The target was ADP-ribosylation/crystallin J1, from bacteria.

Target sequence: MIAPTRLYRPVGEAELALIEAAGWRAFPPRLAEQPIFYPVLNFEYAEQIARDWNSKHEDAGVGYVVEFDLTGDPTGRWPVQIAGGRTHQELWVPAEELDAFNELIDGKIRLSATYREGRMVGKAE

Starting nanobody, numbered sequentially along the chain: QVQLVESGGALVQPGGSLRLSCAASGFTVRYVSMRWYRQAPGKEREWVAGMRPNSGFTSYEDSVKGRFTISRDDARNTVYLQMNSLKPEDTAVYYCNVYLGRDYWGQGTQVTVSS

Predicted complex (target, then binder):
């Protein structure tokens, strides 16, 4: 028996709104020129992106980390990729496979942390 | 047809600087993670630097952090690696890379740091 895999994703306000509109059960389809969906394995990696990039470089001045669980072990289909240091682990999910990825989400996508202007302003338990 | 073409490799002195270019076609560099690797003679290819899509969050291998900078020109669909304070151990063939369901590699460009 394999425990659920917990993943994270740094998102901006627009993507968060689409996640909310989908009832917190699915990530939105990729835009036509976005061939890969990049969920990450480490909260710290998602935090770096949301805190240091999204919250400082987007018009709304806010970045979010969402978290979610997948049933089973997704790494057989989408092997872990290391994009830098040890905490920079992610999956590379082709856009045409995102529907299958979304079907593995166990329960809801949850808001984990909120950042404004490079500072955490909210954290879920 | 996906294609990556590296250029800018040269022979340089220790402490010198060099900028590598990776001209991409068949996809838009802004919307995917772009990466630089290098391979020294007799060694495994190693990751050097990466840039995430859109906002362009960057990350670097420890030995090049602070000396190398990855950047992107969306209008030219080109990725760069600015290499400063070059050392003999930076001598390698440098490759750019993209994953689009499979890995694509350029032909590589030779950087040699020697007195």
């Amino acid at each position: 028996m394999i425990a659920p895999t917990r993943l994270y994703r740094p998102v901006g306000e627009a993507e968060l709104a689409l996640i909310e509109a989908a009832g917190w059960r699915a990530f939105p389809p990729r835009l036509a020129e976005q061939p890969i969906f990049y969920p990450v394995l480490n909260f710290e990696y998602a935090e770096q992106i949301a805190r240091d990039w999204n919250s400082k470089h987007e018009d709304a001045g806010v970045g979010y980390v969402v978290e979610f669980d997948l049933t089973g072990d997704p790494t057989g289909r989408w092997p872990v990729q290391i994009a830098g240091g040890r905490t920079h682990q992610e999956l590379w999910v082709p856009a045409e496979e995102l529907d299958a990825f979304n079907e593995l989400i166990d329960g809801k996508i949850r808001l984990s942390a909120t950042y404004r202007e490079g500072r955490m302003v909210g954290k879920a338990e | 047809q996906v294609q990556l073409v590296e250029s800018g490799g040269a022979l340089v002195q220790p402490g010198g600087s060099l900028r590598l270019s990776c001209a991409a076609s068949g996809f838009t560099v802004r919307y995917v993670s772009m990466r630089w690797y290098r391979q020294a003679p007799g060694k495994e290819r190693e990751w050097v630097a990466g840039m995430r899509p859109n906002s362009g969050f960057t990350s670097y291998e420890d030995s090049v952090k602070g000396r190398f900078t990855i950047s992107r020109d969306d209008a030219r669909n080109t990725v760069y690696l600015q290499m400063n304070s070059l050392k003999p151990e930076d001598t390698a063939v440098y490759y750019c890379n993209v994953y689009l369901g499979r890995d694509y590699w350029g032909q590589g460009t030779q950087v040699t740091v020697s007195s």

All structures and effects on binding described here were computed, not measured.

With T28Y, P53Q and F57I, the binder ended up binding better in the prediction. In CDR1, Tyr28 packed against target Glu33, which threonine had only grazed. In CDR2, Gln53 kept proline's contact with target Tyr38, while Ile57 held target Gln48 and Ile49 but gave up Tyr45. Framework Trp47 lost target Ala83. No single substitution could be credited, and all three entered the baseline.

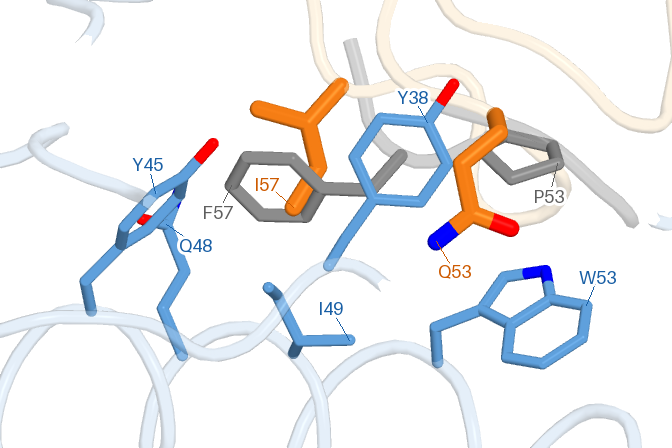
F57I and P53Q near target Tyr38, Tyr45, Gln48 and Ile49, with old side chains gray, new ones orange and target residues blue. These views use one predicted model apiece and draw its polar contacts as dashes; the text goes by what most predictions agree on, which may be fewer bonds.

N54G, L100I and G101Y rendered the binder far less potent in the model, which found no reliable pose. In the baseline, Asn54 rested on target Trp53, and in CDR3 Leu100 lay against target Pro35 while Gly101 skimmed Ile36 and Pro94. Tyrosine may have been too bulky for the glycine's place.

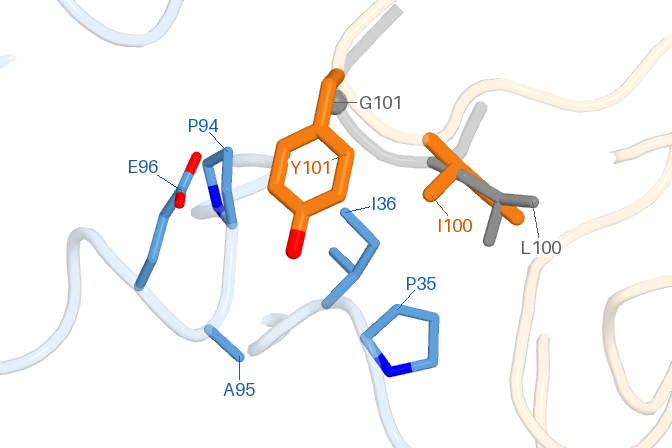
G101Y and L100I beside target Pro35, Ile36 and Pro94.

R30L, Y31L and Y99W gave a worse predicted binder. Leu30 lost arginine's faint contact with target Trp53, and Leu31 kept target Glu33 but not Gln34. The larger Trp99 added target Pro94 to Ile36 and Trp92, and binder Arg52 gained a hydrogen bond to the target's Tyr38 backbone, but these additions did not rescue the variant.

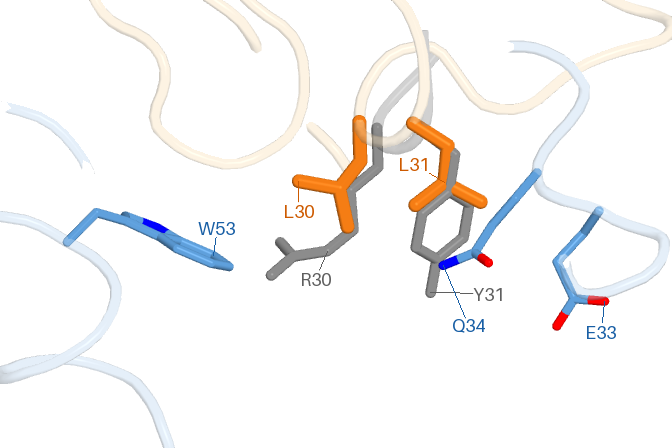
Y31L and R30L near target Glu33, Gln34 and Trp53.

Incorporating V32W, N54Y and S55V was predicted to reduce affinity sharply, and the binder could not be placed with confidence. Val32 had packed against target Pro35, and Asn54 and Ser55 against target Trp53. Putting large rings in place of small interface residues may have crowded these surfaces.

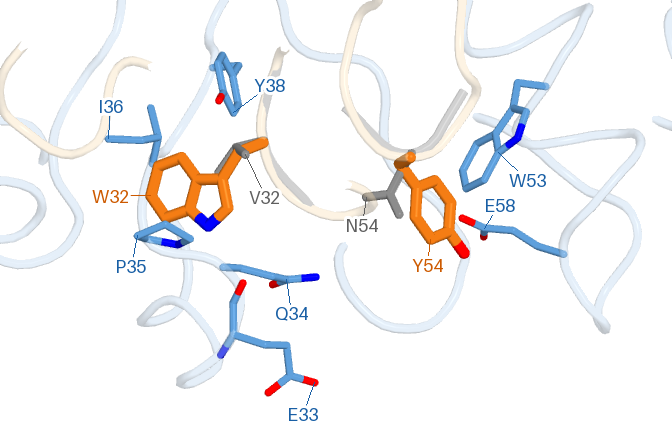
V32W and N54Y laid onto the baseline pose, near target Pro35 and Trp53.

The computed verdict on Y28L, N54R and S55D was a large loss. Leu28 only brushed target Glu33. Arg54 and Asp55 still met target Trp53, but placed charges where neutral side chains had been, possibly at a cost in desolvation. Elsewhere, binder Trp47 lost target Gly84, and binder Ser59 lost its hydrogen bond to the target's Ala83 backbone.

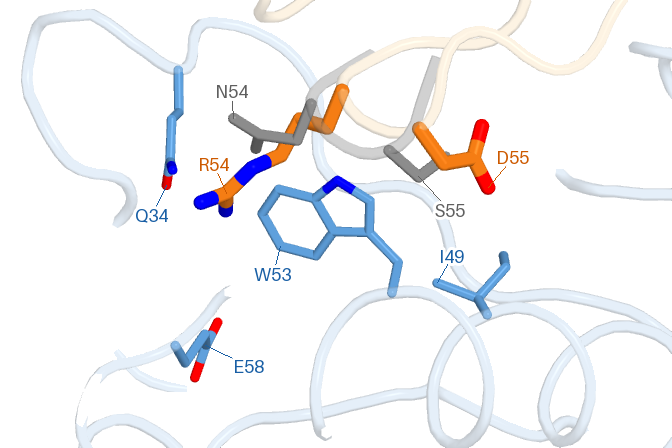
N54R and S55D around target Trp53.

The next variant carried Y31H, N54Y and I57H, and the predicted outcome was a steep decline with no dependable pose. Tyr31 had covered target Glu33 and Gln34, and Ile57 had lain on the target helix at Gln48 and Ile49, where polar histidine may fit poorly. Tyr54, facing target Trp53's side of the site in place of asparagine, was another suspect.

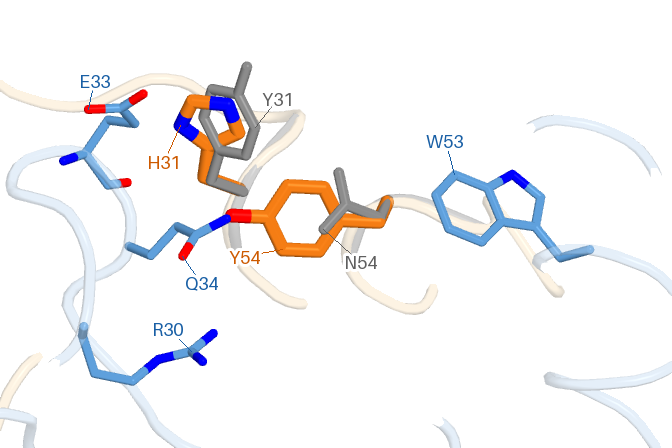
Y31H and N54Y laid onto the baseline pose, near target Glu33, Gln34 and Trp53.

As for Y28F, Y31S and S59R, the binder ended up with much weaker modelled binding. Phe28 stayed on target Glu33, while Ser31 traded tyrosine's packing for a hydrogen bond to that residue's backbone. Arg59 kept the bond to target Ala83 and packed on Ala83 and His88 instead of Gly84. Binder Trp47 also regained Ala83, so the contacts did not readily explain so large a drop.

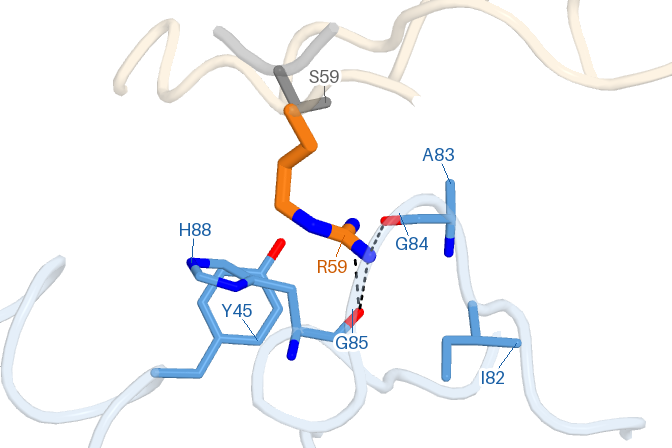
S59R beside target Ala83, Gly84 and His88.

Y28V, Y31F and S33Y made the binder more potent in the prediction. Val28 had no lasting target contact, and Phe31 kept target Glu33 but not Gln34. Tyr33 preserved serine's backbone hydrogen bond and packing with target Tyr38, extended its packing to Ala83 and Trp92, and hydrogen-bonded to the Ala83 backbone. Binder Arg35 gained a bond to the target's Ile82 backbone. Tyrosine probably filled space that serine left empty, though its effect was not isolated. This variant became the baseline.

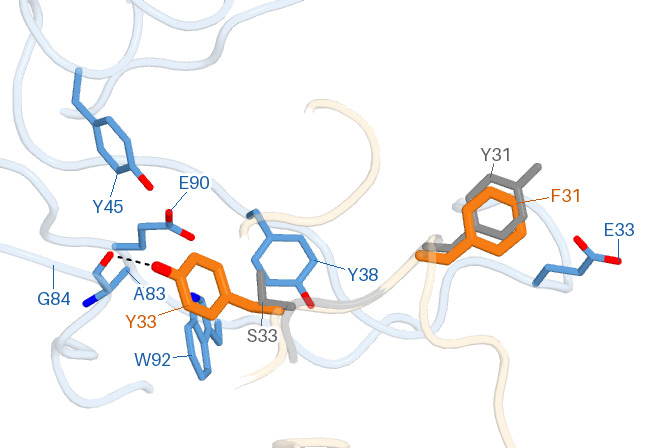
S33Y and Y31F among target Glu33, Tyr38, Ala83 and Trp92.

F31D, R52I and Y99V yielded a far worse predicted binder that lacked a credible pose. Arg52 had formed a salt bridge with target Glu90 and a hydrogen bond with Tyr45, neither of which an isoleucine side chain can make. Asp31 put an acid where phenylalanine had met target Glu33, and Val99 removed the ring lying on target Ile36 and Trp92.

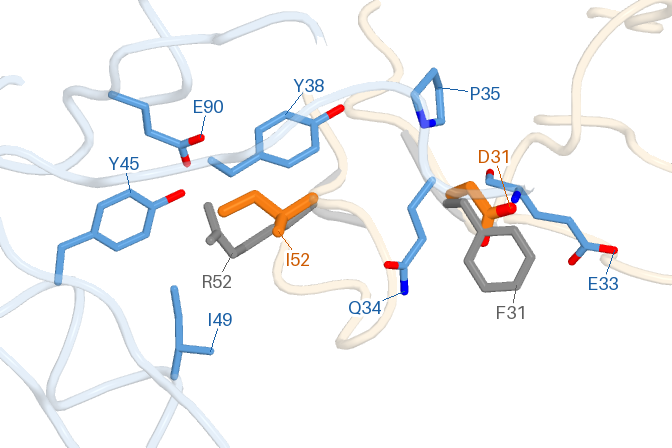
R52I and F31D laid onto the baseline pose, near target Glu33, Tyr45 and Glu90.

Introducing R30H, R52K and N54K was expected to cut affinity greatly, and the pose shifted. Lys52 kept the salt bridge to target Glu90 and packed on Tyr45 and Ile49, but lost the Tyr45 hydrogen bond. Lys54 only grazed target Gln34 and Trp53, His30 had no stable contact, and binder Arg35 lost its bond to target Ile82.

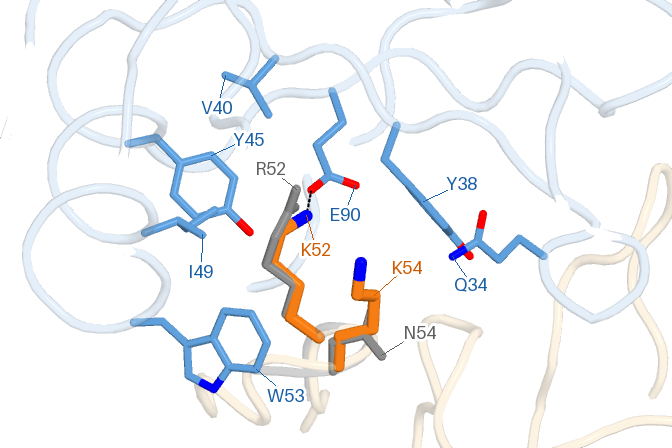
R52K and N54K near target Tyr45, Trp53 and Glu90.

The prediction for R35H, R52K and I57V was a heavy loss. Lys52 again kept the salt bridge without the hydrogen bond to target Tyr45, suggesting that arginine offers more than charge. The shorter His35 retained target Trp92 but not the Ile82 bond, and Val57 fell short of target Ile49. Binder Tyr33 and Ser59 both lost their bonds to target Ala83.

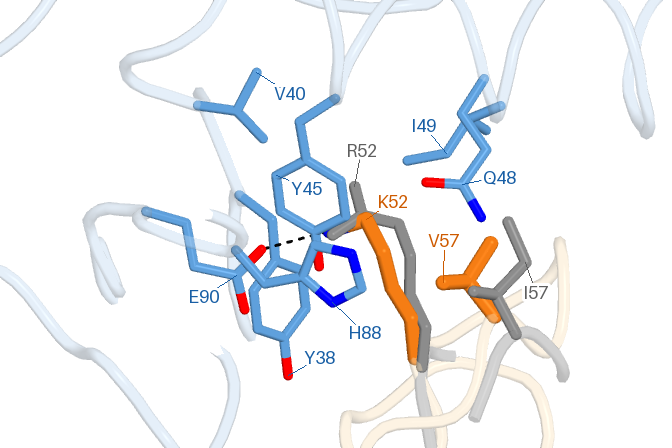
R52K and I57V near target Tyr45, Gln48, Ile49 and Glu90.

F31Y, V32A and Y33T were then applied, and computed binding declined markedly. Tyr31 recovered target Gln34, but Ala32 no longer packed on target Pro35. Thr33 kept target Tyr38 and Trp92 without reaching Ala83, and binder Arg35 lost its bond to target Ile82. The smaller side chains probably left this part of the interface underfilled.

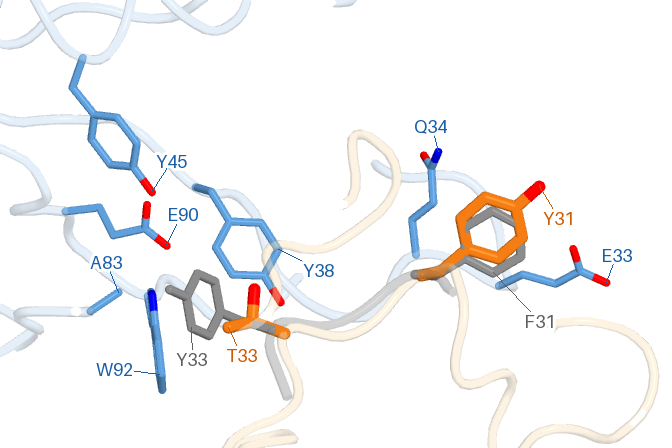
Y33T and F31Y near target Gln34, Tyr38, Ala83 and Trp92.

With Q53H, S55Y and Y99W, the binder ended up binding far worse in the model. His53 stayed on target Tyr38, Tyr55 added target Ile49 to Trp53, and Trp99 again reached target Pro94. However, binder Tyr33 stopped packing on Tyr38, and binder Arg35 and Ser59 lost their bonds to the target backbone. The added bulk may have unsettled the fit elsewhere.

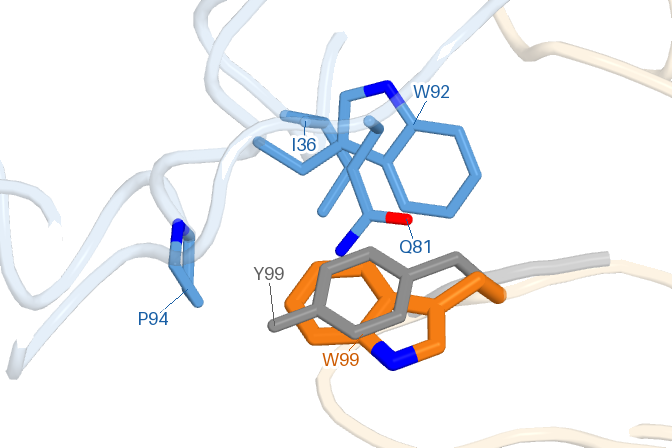
Y99W beside target Ile36, Trp92 and Pro94.

F31I, R52K and S55D left the binder much less potent by prediction, with no trustworthy pose. They removed the ring on target Glu33, replaced the arginine linking target Tyr45 and Glu90, and put a charge in place of the serine on target Trp53. Without a pose, the cause remained uncertain.

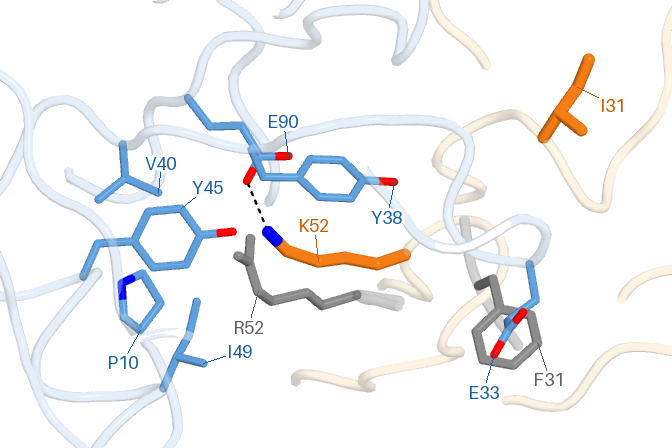
R52K and F31I near target Glu33, Tyr45 and Glu90.

F31V, Y33N and G101P produced a worse binder in the calculation. Val31 made only glancing contacts, while Pro101 packed on target Pro94. Asn33 kept target Tyr38 and hydrogen-bonded to Glu90, but gave up Ala83 and Trp92, and binder Arg35 again lost its bond to target Ile82. The new contacts apparently did not make up for the missing rings.

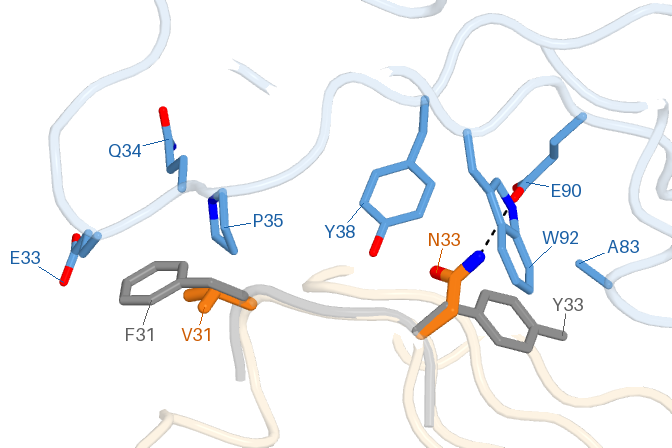
Y33N and F31V near target Glu33, Tyr38, Glu90 and Trp92.

Incorporating F31M, R52Q and I57P was predicted to lower affinity severely. Met31 added target Gln34 and Pro57 added target Tyr45. Gln52 hydrogen-bonded to target Tyr45 and Glu90 but lost the salt bridge and the packing on Ile49, and binder Arg35 lost its Ile82 bond. Neutral hydrogen bonding may not suffice at position 52, although proline could also have strained CDR2.

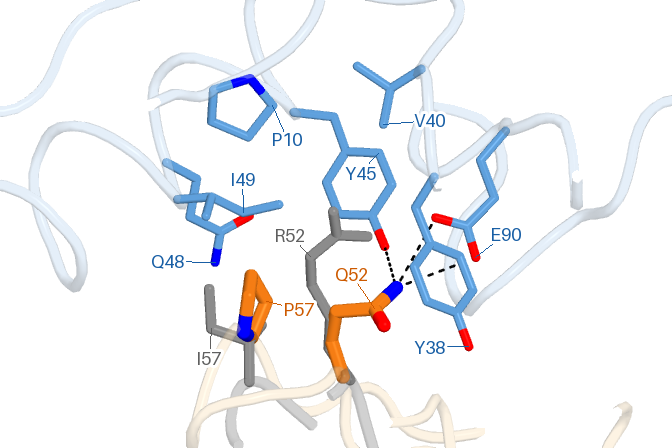
R52Q and I57P near target Tyr45, Ile49 and Glu90.

The modelled result for R52P, S55D and Y99Q was a large loss, without a reliable pose. Proline could not supply arginine's bonds to target Glu90 and Tyr45, Asp55 again brought charge to the position facing target Trp53, and Gln99 removed the aromatic cover from target Ile36 and Trp92.

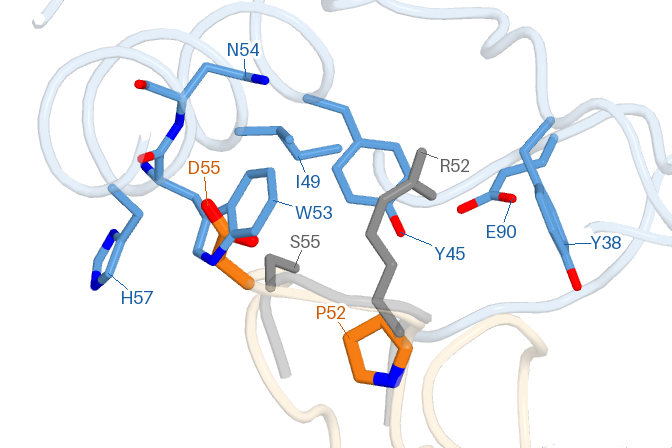
R52P and S55D laid onto the baseline pose, near target Tyr45, Trp53 and Glu90.

The best design overall carried T28V, Y31F, S33Y, P53Q and F57I. It was predicted to bind better than the starting nanobody, with moderate confidence in its interface.

Final sequence: QVQLVESGGALVQPGGSLRLSCAASGFVVRFVYMRWYRQAPGKEREWVAGMRQNSGITSYEDSVKGRFTISRDDARNTVYLQMNSLKPEDTAVYYCNVYLGRDYWGQGTQVTVSS

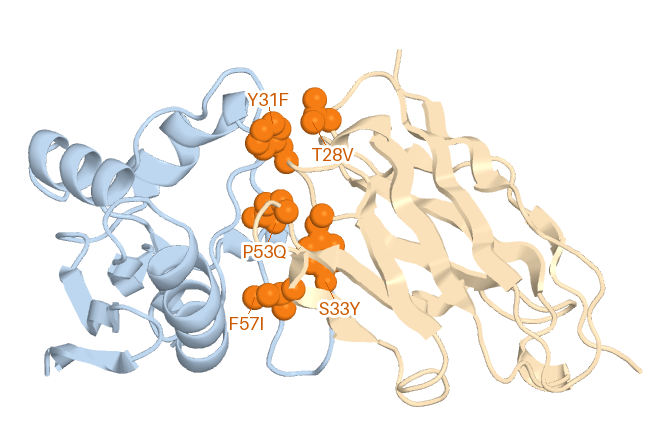
The final complex, with the target pale blue, the binder pale orange and side chains that differ from the start as orange spheres.

Because substitutions always came in groups, the preferences at individual positions are inferences. The predictions favored tyrosine at binder position 33, spanning target Tyr38, Ala83 and Trp92, and arginine at 52, combining a salt bridge to target Glu90 with a hydrogen bond to Tyr45. Every variant replacing Arg52 fared far worse, even with lysine. They also favored keeping binder Arg35 and Ser59 bonded to the target backbone at Ile82 and Ala83.

Around this core, the predictions favored a ring at binder position 31 against target Glu33, Val32 and Leu100 on target Pro35, Ile57 on target Gln48 and Ile49, and Tyr99 on target Ile36 and Trp92. Position 28 needed no target contact. Small, neutral Asn54 and Ser55 suited target Trp53, and the predictions argued against charge or bulk there, against shrinking Tyr33, and against gaining peripheral packing at the expense of the bonds to the target backbone.